The surface that this minibinder covered belongs to a C-type lectin domain-containing protein from the oyster Crassostrea. It comprised a leucine-rich N-terminal helix, a second helix mixing aromatic and acidic side chains, and neighbouring loops with hydrophobic residues set among carboxylates.

Target sequence: MTQLYFLLLVVLLAEQGRPQGTNNCRTGWKFFQESCYHFGSQKATWPEAEAYCWSMNSRLVEIETEAESNYLESQLRTIHQHASDSGVDQNEVSYWLGGNDIEIEGVFKWVKSDQPLTYADWSPGQPDDANGEDCMELRGAFQYHWNDLPCNIPHHFICEAAAFEANTIIGK

Starting binder, 78 residues: KKYKKSIYIFKTVTEKLINGDKEEKEIYYNFLSKAADYVKENMPEYSKEVDEFKKEMKKPEFYKEFYKALKELEKEYQ

In silico complex, binder last:
């Protein structure tokens, strides 16, 4: 049992990709380039959101390029352009990303790659939290640029999975 | 080293398997079941341990024991 518990801890570090339906993405997921994205309507703490994405054969989103960053911002603005009618201010919306500084305080890394950030879109003055374990998020008040927040706050989140190629043989 | 994130995730979801509502329990039961299946698929020499673990997952009292075990592993890495 103890060896198995250790192996379970390692599982979250492993690649989890598999084909995702016939339309490049499963129903309700948005296609962009080589990925499918799910914009969660519910809120969760960062560890809950990561487990949620993992259970859907995905990961919390990792933003590796400016093109990806611009796409996600565009989608979030569209989702929230009418949210003011429900009393939700776009400036108060946050979405968890797949990065944090849990392993080494002040050193942010993506969970899947475990590499230093090569592309970054931090808001001015961010990251700035020196205390505790912090997680990365997109914040509406910062034009969906990056911010760091305590990981135990419930927020929306974005899951990312590899897209399925249109000409993949079905039934393999 | 890398295990702090994983321990945090497993401790949090196990707390929900103990104290969460029905929907939360179903979601995180599925997560834990898939994680166990991943071990079985990629490390078939542990198939018997995985099968026993999935049998224990069906017992509500298991999750308090599992949480304690995660805390012991946490001491080894911090």
């Amino acid at each position: 049992m103890t060896q198995l518990y250790f192996l379970l801890l390692v599982v979250l570090l492993a690649e989890q990709g598999r084909p995702q339906g016939t339309n490049n993405c499963r129903t309700g997921w948005k296609f962009f380039q080589e990925s499918c994205y799910h914009f969660g309507s519910q809120k969760a703490t960062w560890p809950e959101a990561e487990a949620y994405c993992w259970s859907m054969n995905s990961r919390l989103v990792e933003i590796e390029t400016e093109a990806e960053s611009n796409y996600l911002e565009s989608q979030l603005r569209t989702i929230h352009q009418h949210a003011s009618d429900s009393g939700v201010d776009q400036n108060e919306v946050s979405y968890w990303l797949g990065g944090n500084d849990i392993e080494i305080e002040g050193v942010f890394k993506w969970v899947k790659s475990d590499q230093p950030l090569t592309y970054a879109d931090w808001s001015p003055g961010q990251p700035d939290d020196a205390n505790g374990e912090d997680c990365m998020e997109l914040r509406g008040a910062f034009q969906y640029h990056w911010n760091d927040l305590p990981c135990n706050i419930p927020h929306h989140f974005i899951c990312e999975a590899a897209a399925f190629e249109a000409n993949t043989i079905i039934g393999k | 080293k890398k295990y702090k994130k994983s321990i945090y995730i497993f401790k949090t979801v196990t707390e929900k398997l103990i104290n969460g509502d029905k929907e939360e329990k179903e979601i995180y039961y599925n997560f834990l079941s898939k994680a166990a299946d991943y071990v079985k698929e990629n490390m078939p020499e542990y198939s018997k341990e995985v099968d026993e673990f999935k049998k224990e997952m069906k017992k509500p009292e298991f999750y308090k024991e599992f949480y304690k075990a995660l805390k012991e592993l946490e001491k080894e890495y911090q």

The binder's first two helices spanned this surface, while its third and fourth lay against the target's N-terminal helix. All structures were predicted, and every effect came from comparing computed interfaces, with nothing measured. Each mutant was made from, and compared with, the best binder so far, called the template.

## Mutant 1: positions 8, 27, 34 and 69

With Y to M at position 8, I to L at 27, K to Y at 34 and A to M at 69, binding was expected to fall sharply. Binder Y8 had touched target P47, I102 and C151, while the other three met target Y52, S55 and Y5, respectively. No reliable complex emerged, and no single swap could be blamed.

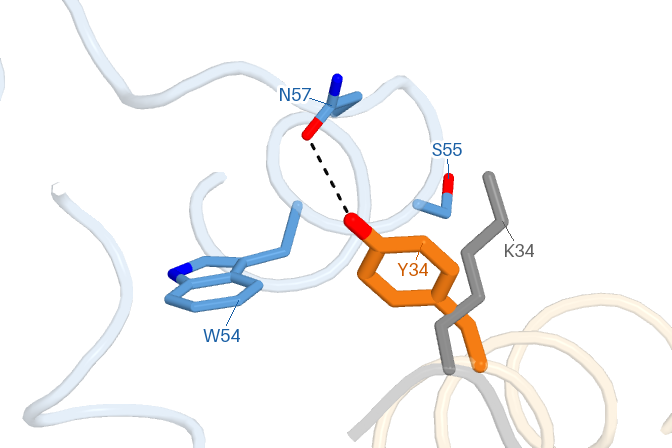
K to Y at position 34 near target W54, S55 and N57, with the old side chain gray, the new one orange and target residues blue. These views use one predicted model apiece and draw its polar contacts as dashes; the text counts only contacts that most of the models share.

## Mutant 2: position 3

The binder carrying Y to L at position 3 roughly matched the template in predicted binding. Tyrosine had rested on target F6 and L13; leucine kept F6 and exchanged L13 for L9. Either hydrophobic side chain seemed to suit this greasy stretch, and tyrosine stayed.

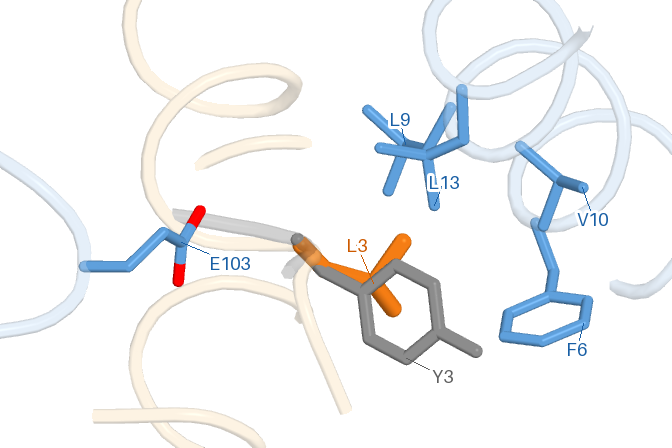
Y to L at position 3, beside target F6, L9 and L13.

## Mutant 3: position 31

Introducing F to M at position 31 was predicted to make binding far weaker. The phenylalanine had sat among target L12, A51, W54 and S55, bridging both target helices. The mutant could not be placed with confidence, suggesting that a flexible chain was a poor substitute for the flat ring.

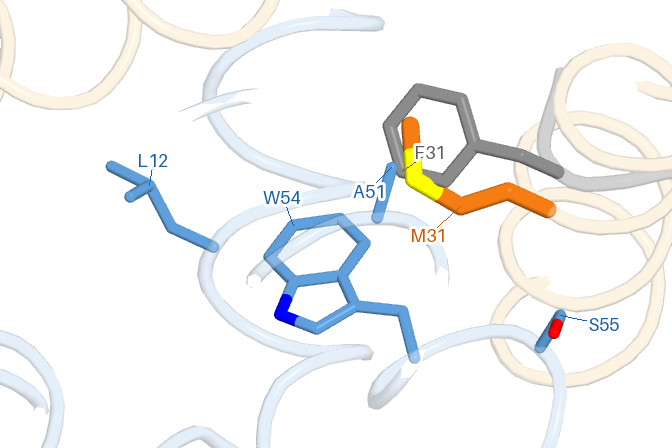
F to M at position 31, among target L12, A51, W54 and S55.

## Mutant 4: position 31

F to Y at position 31 left a much weaker predicted binder. The ring's seat between the target helices gave way to an uncertain arrangement. Tyrosine adds only a hydroxyl, so the site may have lacked room or a hydrogen-bond partner for it.

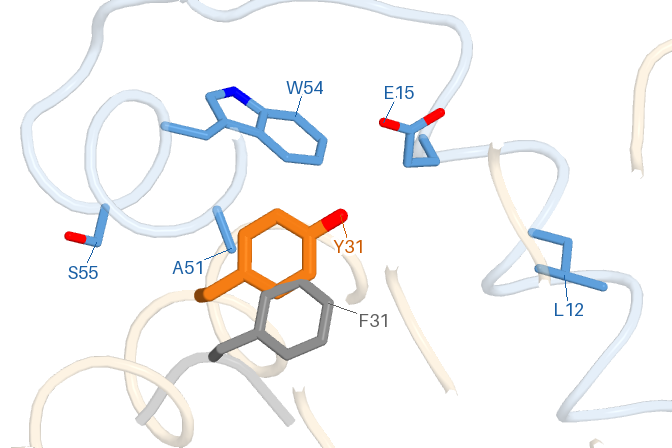
F to Y at position 31, with target L12, E15, A51 and W54.

## Mutant 5: positions 7, 28, 39 and 73

The model suggested that I to F at position 7, Y to F at 28, V to L at 39 and L to W at 73 left affinity far lower. Binder Y28 had met target E48 and A51, and the others had lined the target's N-terminal helix. Extra bulk there may have caused crowding, but no dependable structure was available to show it.

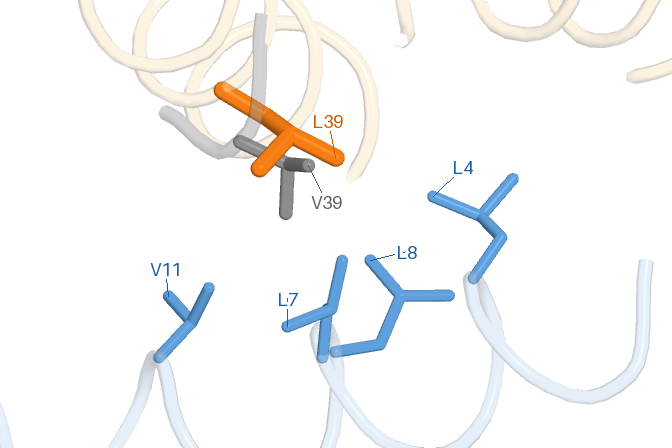
V to L at position 39, overlaid on the template's pose near target L4, L7, L8 and V11.

## Mutant 6: positions 6, 7, 38 and 57

Once S to Y at position 6, I to F at 7, Y to F at 38 and M to K at 57 were made, expected binding dropped steeply. Binder S6 had hydrogen-bonded to the backbone of target L9, which binder I7 also touched. Binder Y38 had met target V11 and A14, while binder M57 had no consistent partner. The mutant's placement was uncertain, leaving the cause open.

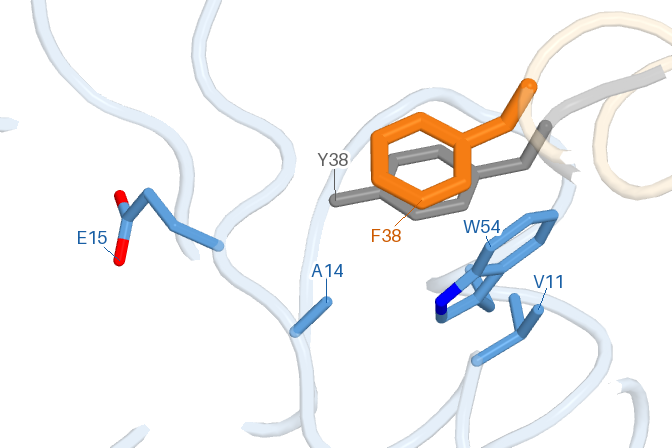
Y to F at position 38, overlaid on the template's pose near target V11, A14 and W54.

## Mutant 7: positions 8, 31, 35 and 38

A binder with Y to P at position 8, F to Y at 31, A to V at 35 and Y to K at 38 fell far short of the template in modelled binding. The old residues had touched both target helices and the loops; the new ones could not be reliably located. Tyrosine at 31 had already been costly alone, and proline may also have disturbed the binder's first helix.

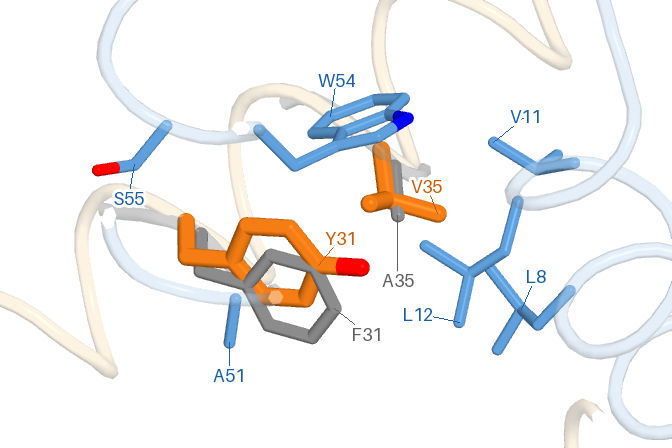
F to Y at position 31 and A to V at 35, overlaid on the template's pose near target L8, L12 and W54.

## Mutant 8: position 8

Adding Y to V at position 8 was expected to weaken binding greatly. Tyrosine had stretched across target P47, I102 and C151, whereas valine yielded no convincing complex. A short, branched side chain probably could not span that patch, and valine also favors helices less.

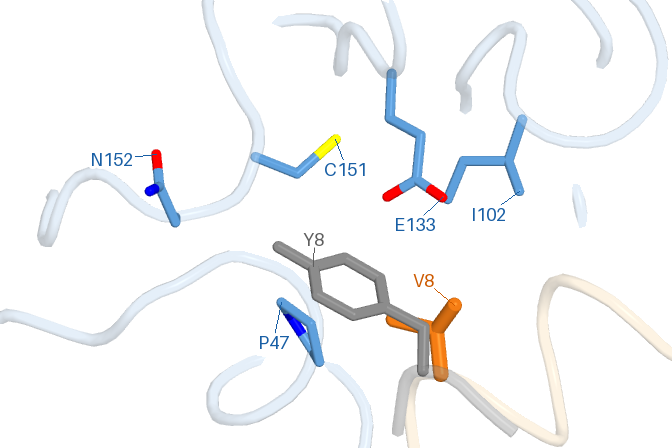
Y to V at position 8, facing target P47, I102 and C151.

## Mutant 9: position 46

Y to F at position 46 left a binder predicted to be about equally good. From a binder loop, either ring lay against target Q3 and L7, so the hydroxyl appeared dispensable. The template kept its tyrosine.

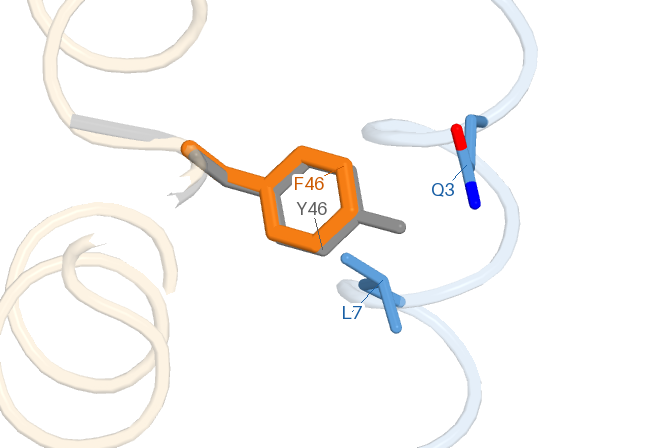
Y to F at position 46, next to target Q3 and L7.

## Mutant 10: position 8

According to the model, Y to W at position 8 left affinity about where it was. Tryptophan retained target P47, I102 and C151 and also reached W46, although binder K5 lost its backbone hydrogen bond to target E103. A large aromatic ring seemed to supply what valine could not. The swap was not carried forward.

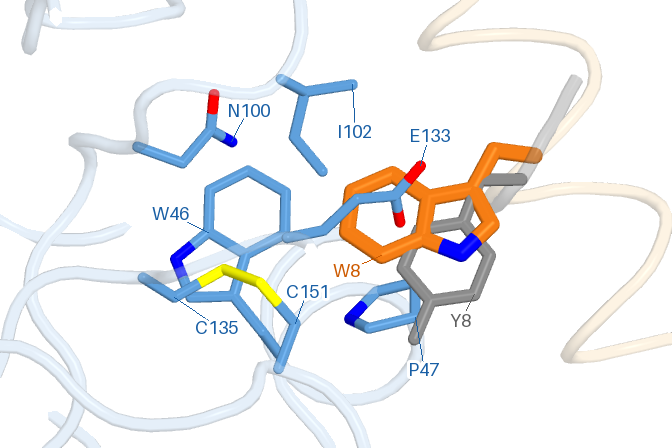
Y to W at position 8, with target W46, P47, I102 and C151.

## Mutant 11: position 31

With F to Q at position 31, binding was expected to decrease drastically. Nothing trustworthy replaced the ring's contacts with target L12, A51, W54 and S55. A polar amide is costly to bury, and together with methionine and tyrosine it pointed to a site selective for both shape and nonpolar character.

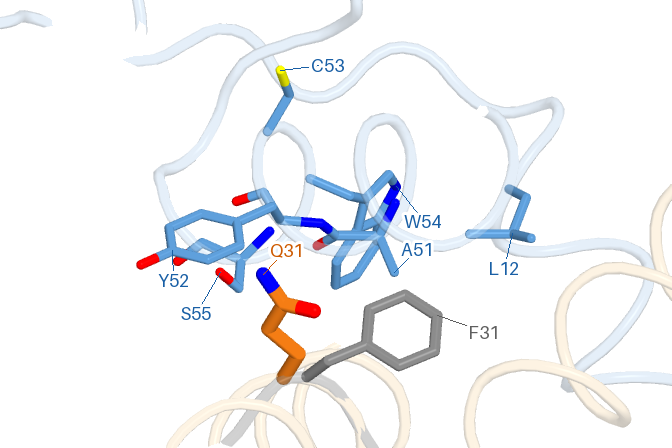
F to Q at position 31, overlaid on the template's pose among target L12, A51, W54 and S55.

## Mutant 12: position 5

The binder bearing K to V at position 5 outperformed the template in predicted binding. Lysine had lain against target I102, E103 and V111 and formed a salt bridge with D114. Valine gave up that bridge, kept the other contacts, including the backbone hydrogen bond to E103, and added target W46. Elsewhere, binder Y28 gained a hydrogen bond to target E48, and binder K4 left target I102.

Compact hydrophobic packing was apparently worth more here than a charge pair, for which water competes. This mutant became the template.

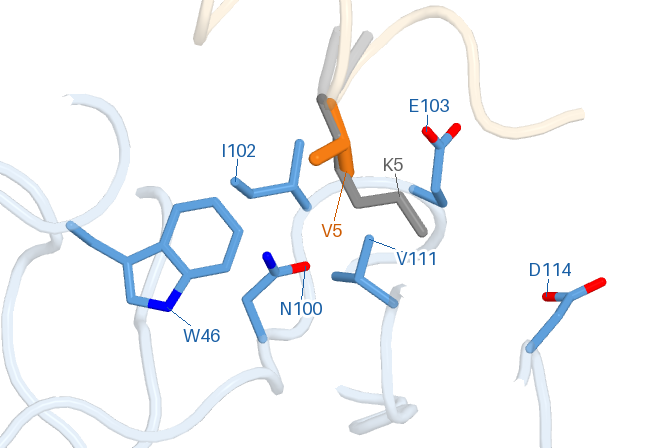
K to V at position 5, among target W46, I102, E103, V111 and D114.

## Mutant 13: positions 9, 12, 38 and 73

Combining I to K at position 9, T to W at 12, Y to I at 38 and L to I at 73 made computed binding far weaker. Binder I9 had nestled among target L12, W46, P47 and E50, with binder T12 alongside on target P47 and E48. A buried charge or an oversized ring could have hurt, but the swaps were not separated and the resulting geometry was unreliable.

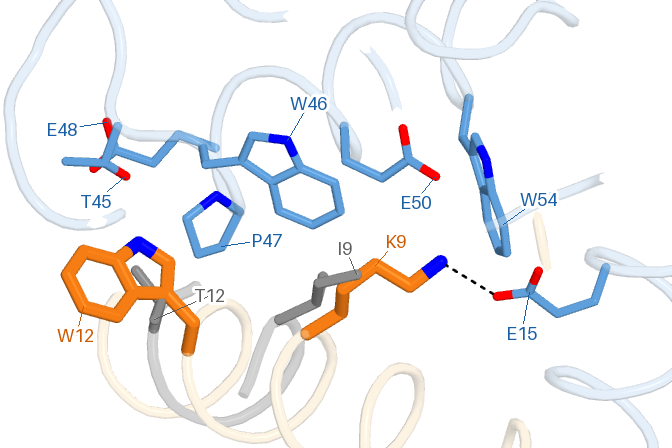
I to K at position 9 and T to W at 12, near target W46, P47, E48 and E50.

## Mutant 14: positions 12, 35, 43 and 49

T to A at position 12, A to V at 35, M to F at 43 and E to K at 49 together left a stronger predicted binder. Binder A12 kept target P47 but released E48. Binder V35 added target L8 to the existing W54 contact, and binder F43 met target L7 as methionine had. Binder K49 hydrogen-bonded to target Q3, whereas glutamate had only grazed target L4.

Elsewhere, the hydrogen bond from binder Y28 moved to the backbone of target E48, and binder E24 no longer sat close to that like charge. Binder V39 traded target L4 for V11. Fuller packing and less repulsion may both have helped, though no swap could be credited alone. All four entered the template.

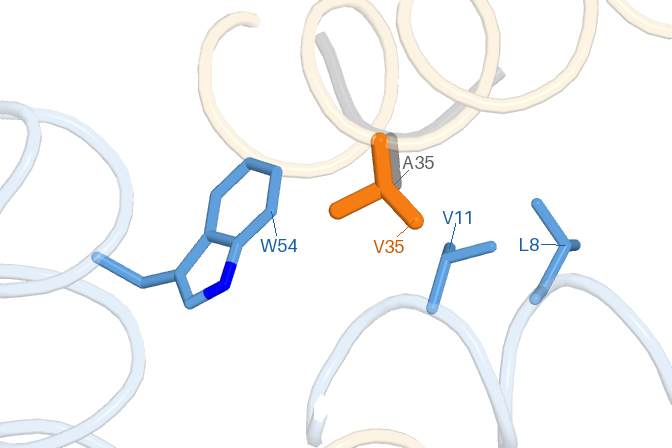
A to V at position 35, beside target L8, V11 and W54.

## Mutant 15: positions 6, 28, 43 and 73

The model indicated that S to Y at position 6, Y to F at 28, F to L at 43 and L to W at 73 lowered affinity. Binder positions 6 and 28 lost their hydrogen bonds to the target backbone at L9 and E48. The binder shifted, with position 6 now on target V11, 43 moving from target L7 to L13, and 73 from target Y5 to L8. Binder Y3, I7 and I9 also lost packing, which a new hydrogen bond from binder K34 to target N57 apparently did not offset.

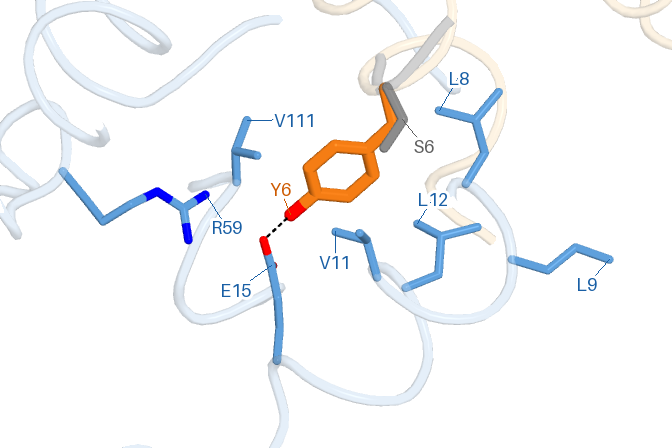
S to Y at position 6, near target L8, L9, V11 and L12.

## Mutant 16: position 38

After Y to K at position 38, binding was expected to stay about level. Tyrosine had touched target V11 and W54; lysine held only V11, presumably through its hydrocarbon stem. The hydrogen bond to target Q3 passed from binder K49 to binder Y46. The ring at 38 seemed optional, but remained in the template.

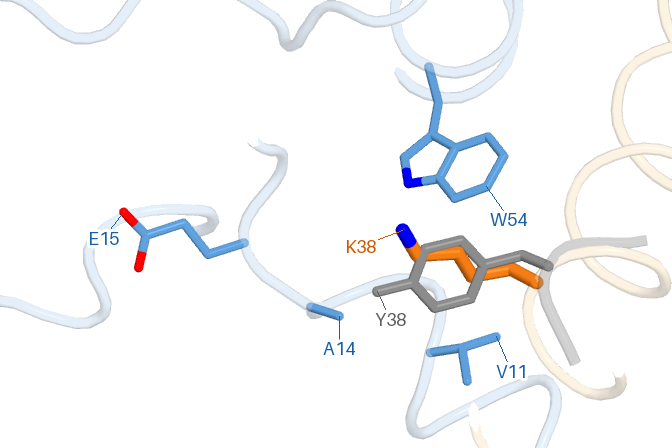
Y to K at position 38, with target V11, E15 and W54.

## Mutant 17: positions 1, 31, 38 and 39

Carrying K to Y at position 1, F to H at 31, Y to M at 38 and V to Y at 39, the binder greatly underperformed the template in predicted binding. Position 1 still only brushed the target. Binder H31 hydrogen-bonded to the backbone of target A51 but lost target L12 and S55. Binder M38 lost target V11, and binder Y39 had no lasting contact where valine had met target L7 and V11.

The binder shifted, and its S6 let go of target L9. New contacts with target E48, I102 and E103 seemingly could not make up for the looser hold on the N-terminal helix.

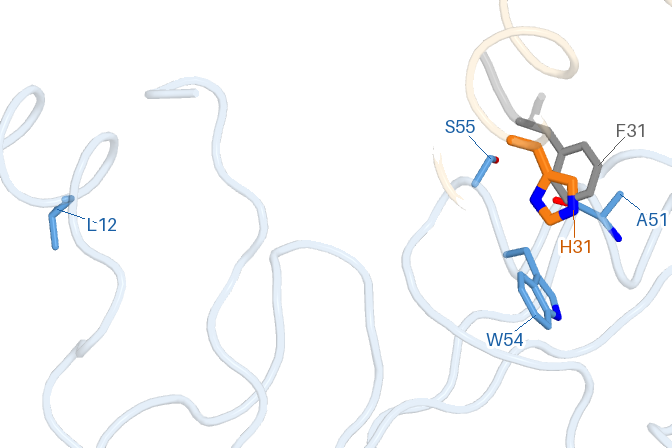
F to H at position 31, among target L12, A51, W54 and S55.

## Mutant 18: position 39

Adding V to A at position 39 was predicted to make little difference to binding. Alanine kept target L7 and lost V11, which binder V35 picked up. Binder Y46 and K49 gained target L4, while binder F66 lost target L8. Neighbours appeared to compensate for the smaller side chain, and the template was unchanged.

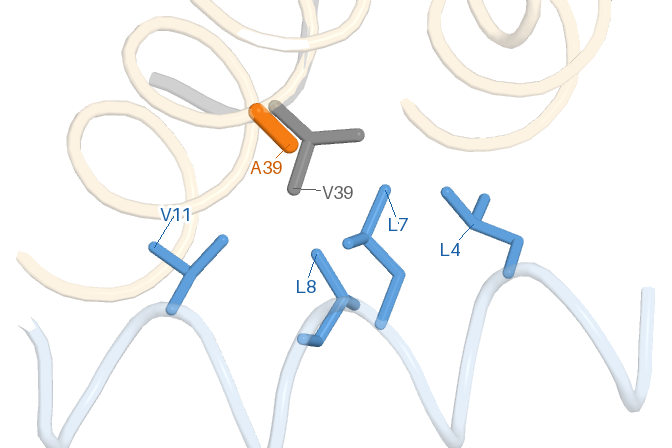
V to A at position 39, along target L4, L7, L8 and V11.

## The design and its target

The best design was mutant 14, predicted to bind far better than the start. It carried K to V at position 5, T to A at 12, A to V at 35, M to F at 43 and E to K at 49.

Final sequence: KKYKVSIYIFKAVTEKLINGDKEEKEIYYNFLSKVADYVKENFPEYSKKVDEFKKEMKKPEFYKEFYKALKELEKEYQ

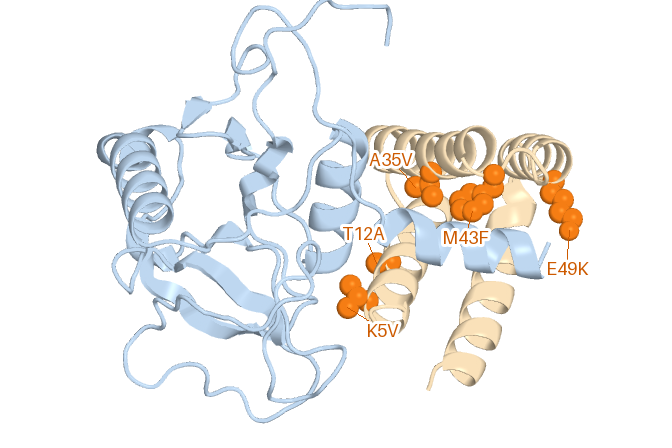
The whole final complex, with the target pale blue, the binder pale orange and side chains that differ from the start as orange spheres.

The predictions favored a binder that joined the target's two helices and adjacent loops through well-fitted hydrophobic side chains. Single swaps gave the clearest guidance: phenylalanine at binder position 31 between target L12 and W54, a large aromatic at 8 across target P47, I102 and C151, and valine over lysine at 5 beside target W46. Binder positions 3, 38, 39 and 46 each tolerated the swap tried there alone.

Alanine at 12, valine at 35, phenylalanine at 43 and lysine at 49 were favored as a group. Binder S6 and Y28, with their hydrogen bonds to the target backbone, and the hydrophobic I9 looked worth keeping, though none was changed alone. Binder F10, F53, F66 and Y77 covered the target's N-terminal helix but went untested. The predictions argued against flexible or more polar side chains at 31, a short branched one at 8 and, less certainly, several bulky additions at once along the target's N-terminal helix.